The target is a 14-3-3 domain-containing protein from Malvaceae, possibly a single domain of it, and the binder is a nanobody. Both chains are numbered straight through from the first residue shown.

Target sequence: MGVINEHLILLARGESTVFYYKMKGDYYRYLAEFKMGDERKEAADQSMKAYQSATTTAEAECLLRIQSGWVWP

Starting nanobody, the first reference: QVQLVESGGGLVQAGGSLRLSCAASGYISSIEHMGWFRQAPGKEREGVAAMAVINGVALYADSVKGRFTISRDKGKNTVYLQMDSLKPEDTATYYCAAMIRLSSGRRELQWGQGTQVTVSS

Predicted starting complex, target first:
């Protein structure tokens, strides 16, 4: 349960927000391997949401770099 | 498609503050990211701040970090840019932008009309 504190530590060390969400996704994915029933479903859902957050954060980084005339890949 | 309307620009002295608003309407559920850009005369439009809608994570250009804050009204479709410690080099037309996802899966950038910010020394 140090995921939020870990995010702050990673940022202080220069790690990206994208890396933080990938780690959170990995954590919950591994947790789902040991859980059953509703707890497994919840862990899998948290993993998916974390990976989606990593993707959408990376896309926000791309948005900041858009210049006039630039086309989204 | 969405419509974006900026407001809150004006004239302010260096060191002062302004808060810009961007009201989004239309097919707002398609919005994946919102951001602020600016363009000064004779310069290319540049990104200032961006926010991912799903998780609220915000990113900033280095030139404005620590001075500008992007935020969102979760109850409605409004994004703000709080600009503090303003400098004359922040003078520009500020544009709200939204990255939307089309039904095809392609993405499209939608722009507002812009609001002028002028910072006098």
């Amino acid at each position: 349960m140090g995921v939020i504190n870990e995010h702050l530590i990673l940022l202080a060390r220069g790690e990206s927000t994208v890396f933080y969400y990938k780690m959170k996704g990995d954590y919950y994915r591994y947790l789902a391997e040991f859980k059953m029933g509703d707890e497994r479903k919840e862990a899998a859902d948290q993993s998916m949401k974390a990976y989606q957050s990593a993707t959408t954060t990376a896309e926000a980084e791309c948005l900041l770099r858009i210049q006039s005339g630039w086309v989204w890949p | 498609q969405v419509q974006l309307v900026e407001s809150g620009g004006g004239l302010v002295q260096a060191g002062g503050s302004l808060r810009l608003s961007c009201a989004a309407s239309g097919y707002i559920s398609s919005i994946e990211h919102m951001g602020w850009f600016r363009q000064a005369p004779g310069k290319e439009r540049e990104g200032v701040a961006a926010m991912a809608v799903i998780n609220g994570v915000a990113l900033y250009a280095d030139s404005v970090k620590g001075r500008f804050t992007i935020s969102r009204d979760k109850g409605k479709n409004t994004v703000y840019l709080q600009m503090d410690s303003l400098k004359p080099e922040d003078t520009a037309t500020y544009y709200c932008a939204a990255m939307i996802r089309l039904s095809s899966g392609r993405r499209e950038l939608q722009w507002g009309q812009g609001t002028q910010v002028t910072v006098s020394s």

Every structure and every verdict on binding below was computed, and nothing has been tested at the bench.

**Design 1: M99Y**

This substitution swapped a CDR3 methionine for tyrosine. Against the reference, M99Y was predicted to leave a poorer binder. Neither version was placed reliably on the target, so no contact explains the drop. Tyrosine is bulkier and more polar than methionine, but whether that mattered can't be read from the models. The reference kept M99.

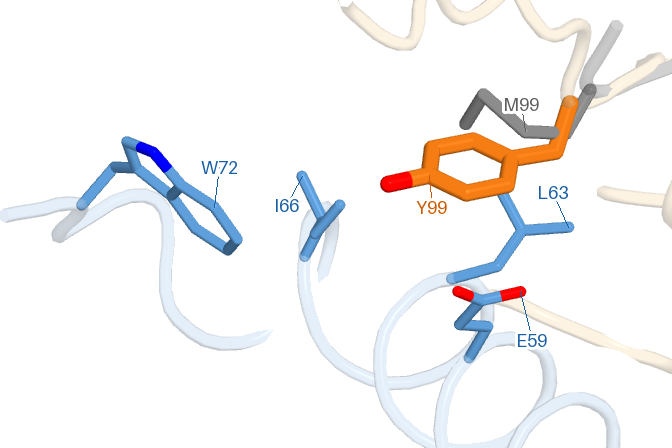
Close-up of M99Y, with the old side chain in gray, the new one in orange and target residues E59, L63, I66 and W72 in blue. The close-ups each come from a single predicted structure, whose polar contacts are dashed; some don't hold up in repeat predictions, and the text doesn't count them.

**Design 2: E32S, M34L, A52N and N55I**

Two substitutions fell in CDR1 (E32S, M34L) and two in CDR2 (A52N, N55I). Following them, the binder was expected to hold the target less tightly. The set removed an acid at 32 and traded polar for greasy at 55, with the reverse at 52. No trustworthy placement existed before or after, so the loss can't be pinned on any one of the four. The reference stayed as it was.

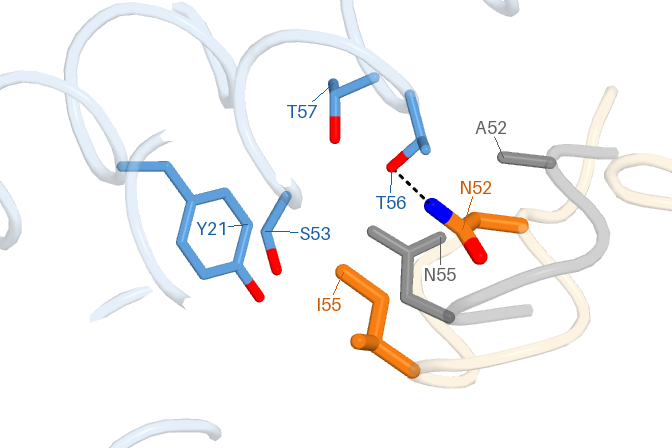
Close-up of N55I and A52N, with target residues Y21, S53, T56 and T57.

**Design 3: M99I**

Here the same CDR3 methionine became isoleucine, which is also greasy but branched and stiffer. As a result of M99I, predicted affinity toward the target was lost. The binding pose was again too uncertain to show what residue 99 touched, so the contacts offer no reason. M99 stayed in the reference.

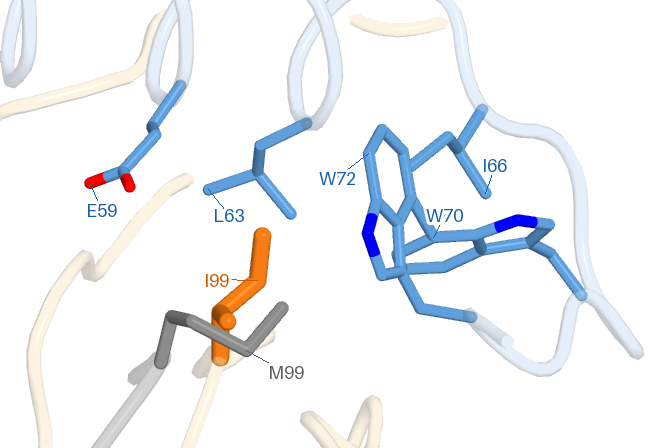
Close-up of M99I, with target residues E59, L63, I66, W70 and W72.

**Design 4: H33P, A50R, N55W and L59F**

This design changed CDR1 at 33 and CDR2 at 50, 55 and 59. Bottom line on the four together: poorer predicted binding. They brought in a rigid proline, a positive charge and two large aromatics, all quite different from what they replaced. With no dependable pose on either side, the models don't say which of them hurt. None was carried forward.

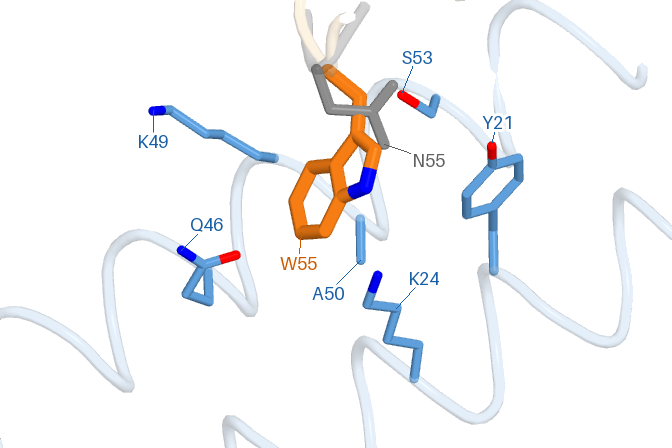
Close-up of N55W, with the old binder laid onto the new pose and target residues Y21, K24, Q46, K49, A50 and S53.

**Design 5: A50L, A52I, I54T and L59H**

All four substitutions were in CDR2. Positions 50 and 52 gained larger greasy side chains, while 54 and 59 became more polar. Re: this set on this binder, it was modelled as binding the target more loosely. The placement remained unreliable, so the individual effects stay tangled. The reference still carried A50, A52, I54 and L59.

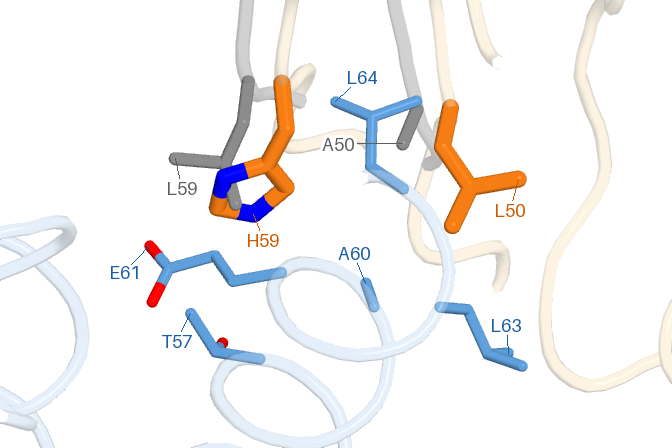
Close-up of L59H and A50L, with target residues T57, A60, E61, L63 and L64.

**Design 6: L59R**

A single CDR2 substitution put arginine where leucine had been. Against the reference, L59R was predicted to leave a much better binder. L59 had no contact that could be trusted. R59 came with a reasonably settled pose, lying against the target's T57 and A60 and forming a salt bridge with the target's E61. The likely reason is charge: arginine can pair with an acidic residue, and leucine can't. This design became the new reference.

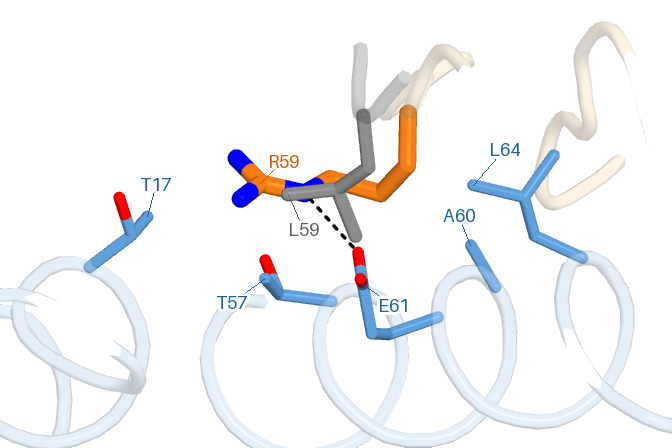
Close-up of L59R, with target residues T17, T57, A60, E61 and L64.

**Design 7: A50V**

Now that there was a usable pose, A50 in CDR2 could be seen resting on the target's A60, L63 and L64. Following A50V, the binder was predicted to grip the target less tightly. V50 kept those same three neighbors, so the loss isn't visible at position 50 itself. It showed up around it: H33 gave up its hydrogen bond to E59 and its contact with W72, taking a hydrogen bond to the backbone of T56 and a contact with L63 instead. N55 lost its hydrogen bond to T56, and the binder's E32 ended up near the target's E59, two like charges. One inference is that valine's extra bulk nudged the surrounding loops. A50 stayed.

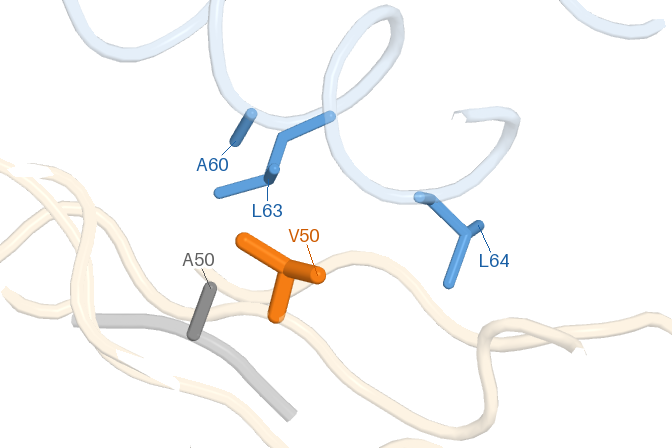
Close-up of A50V, with target residues A60, L63 and L64.

**Design 8: H33Y**

In CDR1, histidine gave way to tyrosine. As a result of H33Y, affinity toward the target was predicted to be gained, by a clear margin. H33 had hydrogen-bonded to the target's E59 and touched E59, A60 and W72. Y33 kept the hydrogen bond and the contacts with E59 and A60, and exchanged W72 for T56. Elsewhere, V57 reached T56 and R107 formed a salt bridge with E59, while F37 lost its contact with I66. Tyrosine probably suits this spot because it pairs a large aromatic ring with a polar group. Y33 went into the reference.

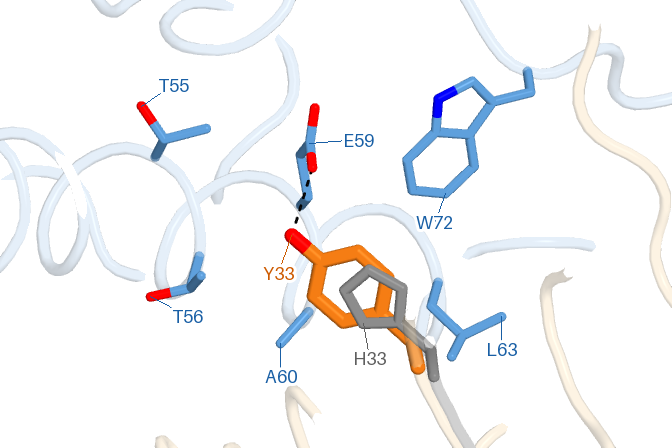
Close-up of H33Y, with target residues T55, T56, E59, A60, L63 and W72.

**Design 9: R107S**

This substitution cut a long, charged CDR3 side chain down to serine. Bottom line on R107S: much poorer predicted binding. R107 had formed a salt bridge with the target's E59 and lain against W72. S107 held no lasting contact with the target, and the whole pose moved. Serine is short and uncharged, so it likely couldn't replace either interaction. R107 was retained.

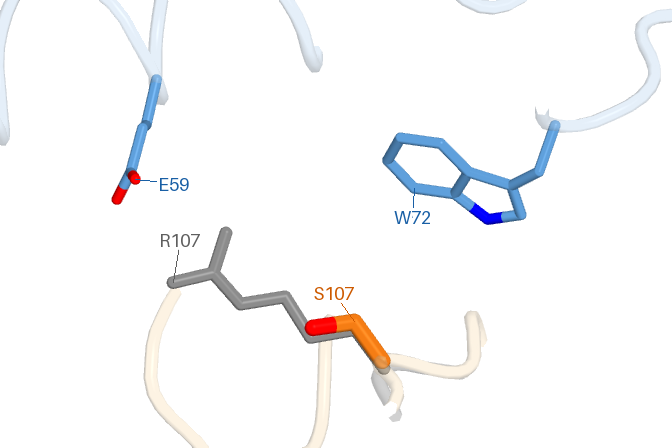
Close-up of R107S, with target residues E59 and W72.

**Design 10: E32Q, V57I, M99L and L109I**

These four substitutions touched all three CDRs, and each was fairly conservative in size. Re: the set on this binder, it was predicted to bind the target more tightly. Position 32 had no steady contact either way. I57 swapped T56 for S53 while keeping T57, L99 stayed on W72 as M99 had been, and I109 added L63 to the existing contact with I66. R59, itself unchanged, gained a second salt bridge, to the target's E15. That extra charge pairing may be part of the gain, but the four can't be separated. All of them were carried into the new reference.

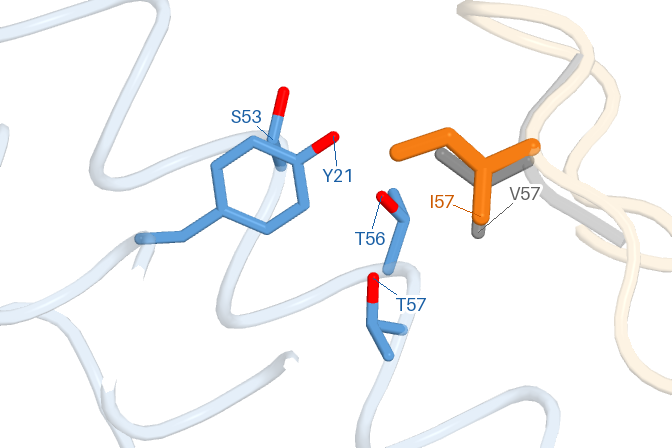
Close-up of V57I, with target residues Y21, S53, T56 and T57.

**Design 11: I109T**

I109, in CDR3, sat against the target's L63 and I66. Against the reference, I109T was predicted to leave a far poorer binder. With threonine there, the model no longer settled on a reliable pose. Threonine is smaller and more polar than isoleucine, a plausible mismatch for two greasy neighbors. I109 stayed.

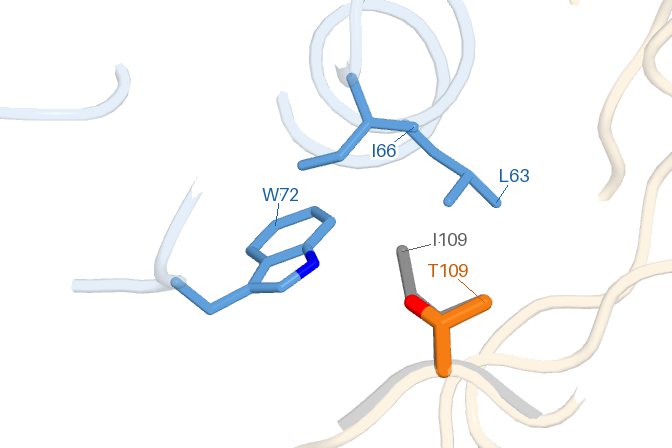
Close-up of I109T, with the variant laid onto the earlier design's pose and target residues L63, I66 and W72.

**Design 12: Y33H, A50L, I54Y and N55P**

One CDR1 and three CDR2 positions changed at once. Following these substitutions, the binder was predicted to hold the target far less tightly. In the reference, Y33 touched T56, E59 and A60 and hydrogen-bonded to E59; A50 lay on A60, L63 and L64; I54 lay on Q52; and N55 hydrogen-bonded to T56. The variant had no dependable pose, so none of this could be confirmed as kept. Proline's side chain can't make the hydrogen bond that asparagine's can, but the blame can't be divided among the four. The reference was unchanged.

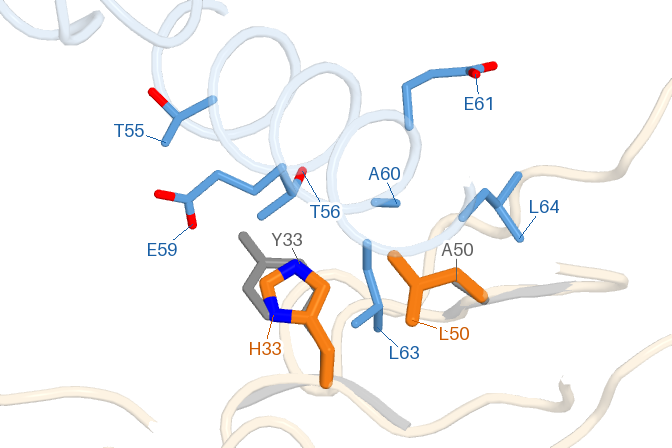
Close-up of Y33H and A50L, with the variant laid onto the earlier design's pose and target residues T55, T56, E59, A60, E61, L63 and L64.

**Design 13: R59D**

This one reversed the charge at position 59 in CDR2. As a result of R59D, most of the predicted affinity gain seen so far was put at risk: the design ranked far below the reference. R59 had salt bridges to the target's E15 and E61 and contacts with T57, A60 and E61. D59 touched only A60 and L64, with its negative charge close to E61. Like charges repel, which is the probable reason. R59 stayed.

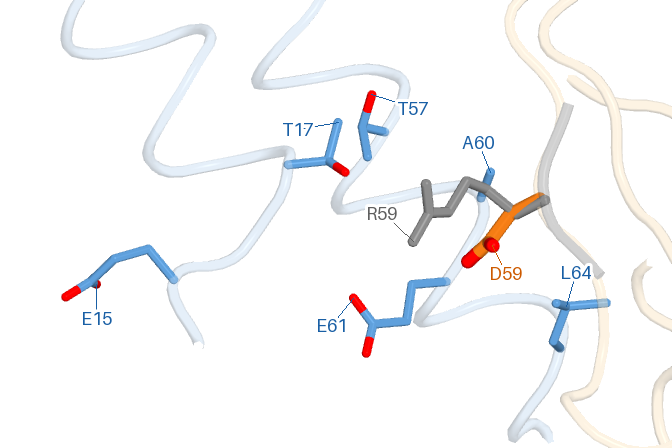
Close-up of R59D, with target residues E15, T17, T57, A60, E61 and L64.

**Design 14: I54H, N55H, R107Y and I109E**

Two CDR2 and two CDR3 positions changed together. Bottom line on the set: far poorer predicted binding. It replaced I54 (on Q52), N55 (hydrogen-bonded to T56), R107 (salt bridge with E59, contact with W72) and I109 (on L63 and I66). No reliable pose came back. Losing the charge at 107 and placing an acid at 109, beside greasy residues, both look unfavorable, though their shares are unknown. Nothing was carried forward.

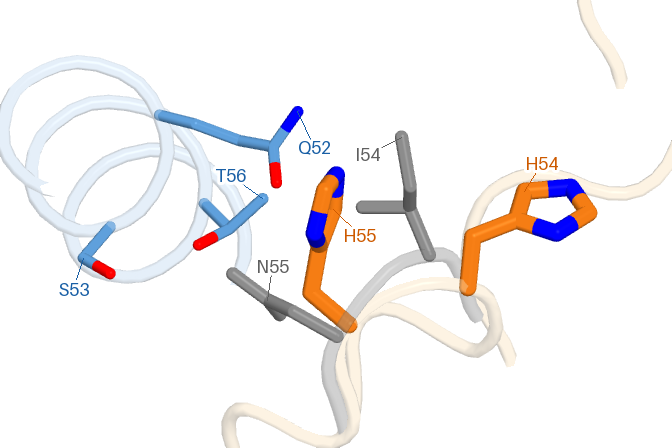
Close-up of N55H and I54H, with the variant laid onto the earlier design's pose and target residues Q52, S53 and T56.

**Design 15: A52P, I57V, R59G and R107N**

Three CDR2 substitutions were joined by one in CDR3. Re: this set on this binder, it was predicted to bind the target much more loosely. A52 had touched T56, I57 had touched S53 and T57, and the two arginines had supplied the salt bridges to E15, E61 and E59. The new pose couldn't be trusted. Removing both positive charges facing an acidic patch is a likely cause, but the design doesn't isolate it. The reference held.

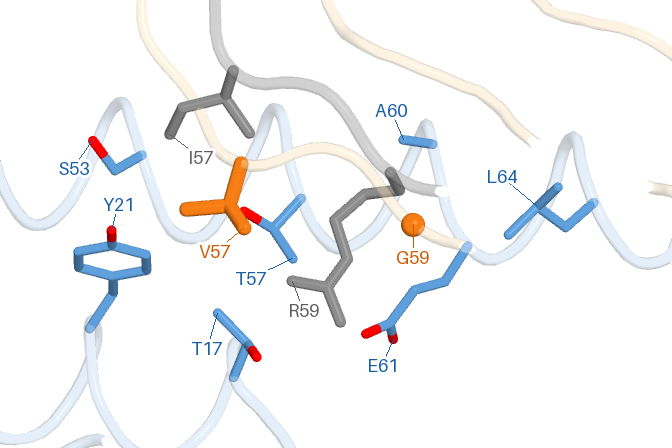
Close-up of R59G and I57V, with target residues T17, Y21, S53, T57, A60, E61 and L64.

**Design 16: N55R**

In CDR2, a compact polar residue became a long charged one. Against the reference, N55R was predicted to leave a far poorer binder. N55 had hydrogen-bonded to the target's T56 and rested on it. R55 still touched T56 but moved its hydrogen bond to S53, while neighboring A52 lost T56 and I54 lost Q52. Arginine's size probably disturbed this stretch of the loop. N55 stayed.

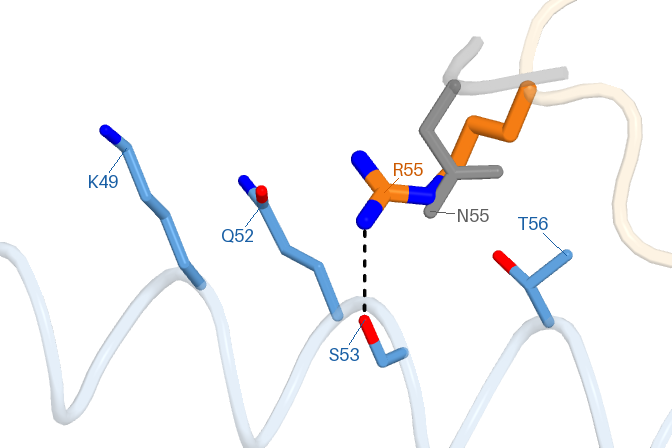
Close-up of N55R, with target residues K49, Q52, S53 and T56.

**Design 17: R59N**

This substitution kept position 59 polar but removed its charge. Following R59N, the binder was predicted to hold the target far less tightly. N59 still lay against A60 and E61, and added L64, but both salt bridges were gone. I57 picked up a contact with Y21, which evidently didn't make up for it. The inference is that polarity alone isn't enough beside E15 and E61. R59 was kept.

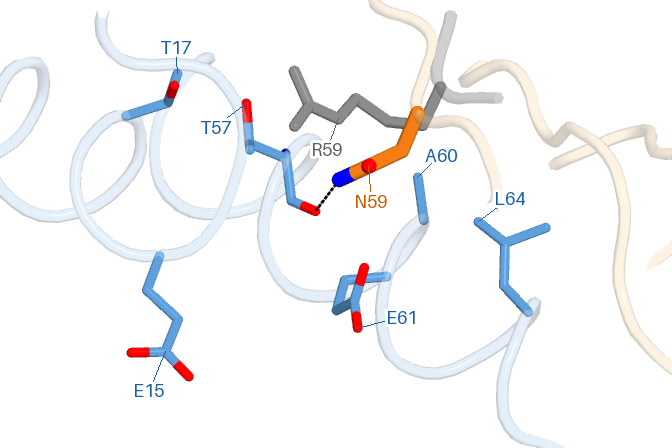
Close-up of R59N, with target residues E15, T17, T57, A60, E61 and L64.

**Design 18: R59G**

The last substitution took the side chain at 59 away altogether. As a result of R59G, a large share of affinity toward the target was predicted to be lost. Glycine had only faint contact with A60 and L64, in place of two salt bridges and the contacts with T57, A60 and E61. With no side chain, it had nothing to offer the two acids. The reference again stood.

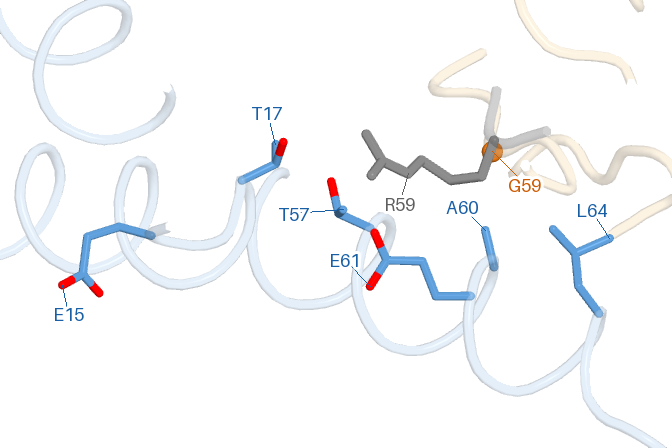
Close-up of R59G, with target residues E15, T17, T57, A60, E61 and L64.

**Where it ended up**

The best of the series was Design 10, which carries L59R, H33Y, E32Q, V57I, M99L and L109I. It was predicted to be far better than the starting nanobody, though confidence in its interface is only moderate.

Final sequence: QVQLVESGGGLVQAGGSLRLSCAASGYISSIQYMGWFRQAPGKEREGVAAMAVINGIARYADSVKGRFTISRDKGKNTVYLQMDSLKPEDTATYYCAALIRLSSGRREIQWGQGTQVTVSS

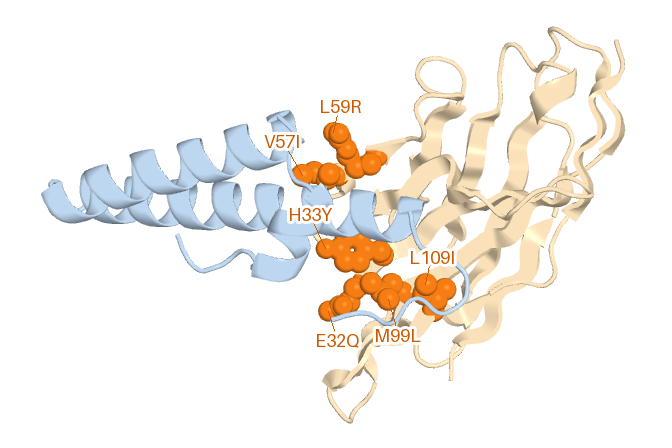
The whole final complex, with the target in pale blue, the binder in pale orange and the side chains that differ from the start as orange spheres.

**What this target wants from a binder**

The predictions favor positive charge facing the target's acids. Position 59 is the clearest case: arginine there pairs with E15 and E61, and aspartate, asparagine and glycine each ranked far worse when tried alone. R107 does a similar job with E59 while also touching W72, and serine was a poor stand-in.

Position 33 favors tyrosine over histidine, since it combines an aromatic surface with a hydrogen bond to E59. Position 109 needs a greasy side chain against L63 and I66. Isoleucine arrived in a favorable group, so its edge over leucine is unproven, but threonine alone was heavily penalized.

CDR2 seems to want compact residues where it lies close to the target. A50 was preferred to valine, and N55, hydrogen-bonded to T56, was strongly preferred to arginine. Changes at 52 and 54 only ever came in losing groups, so keeping A52 and I54 is the cautious choice rather than a demonstrated need. The same doubt covers I57 and L99, which fit their contacts with S53, T57 and W72 but were never tested singly in this pose.

What to avoid, on these predictions: negative or uncharged side chains at 59, loss of the arginine at 107, polar replacements at 109, and extra bulk at 50 or 55.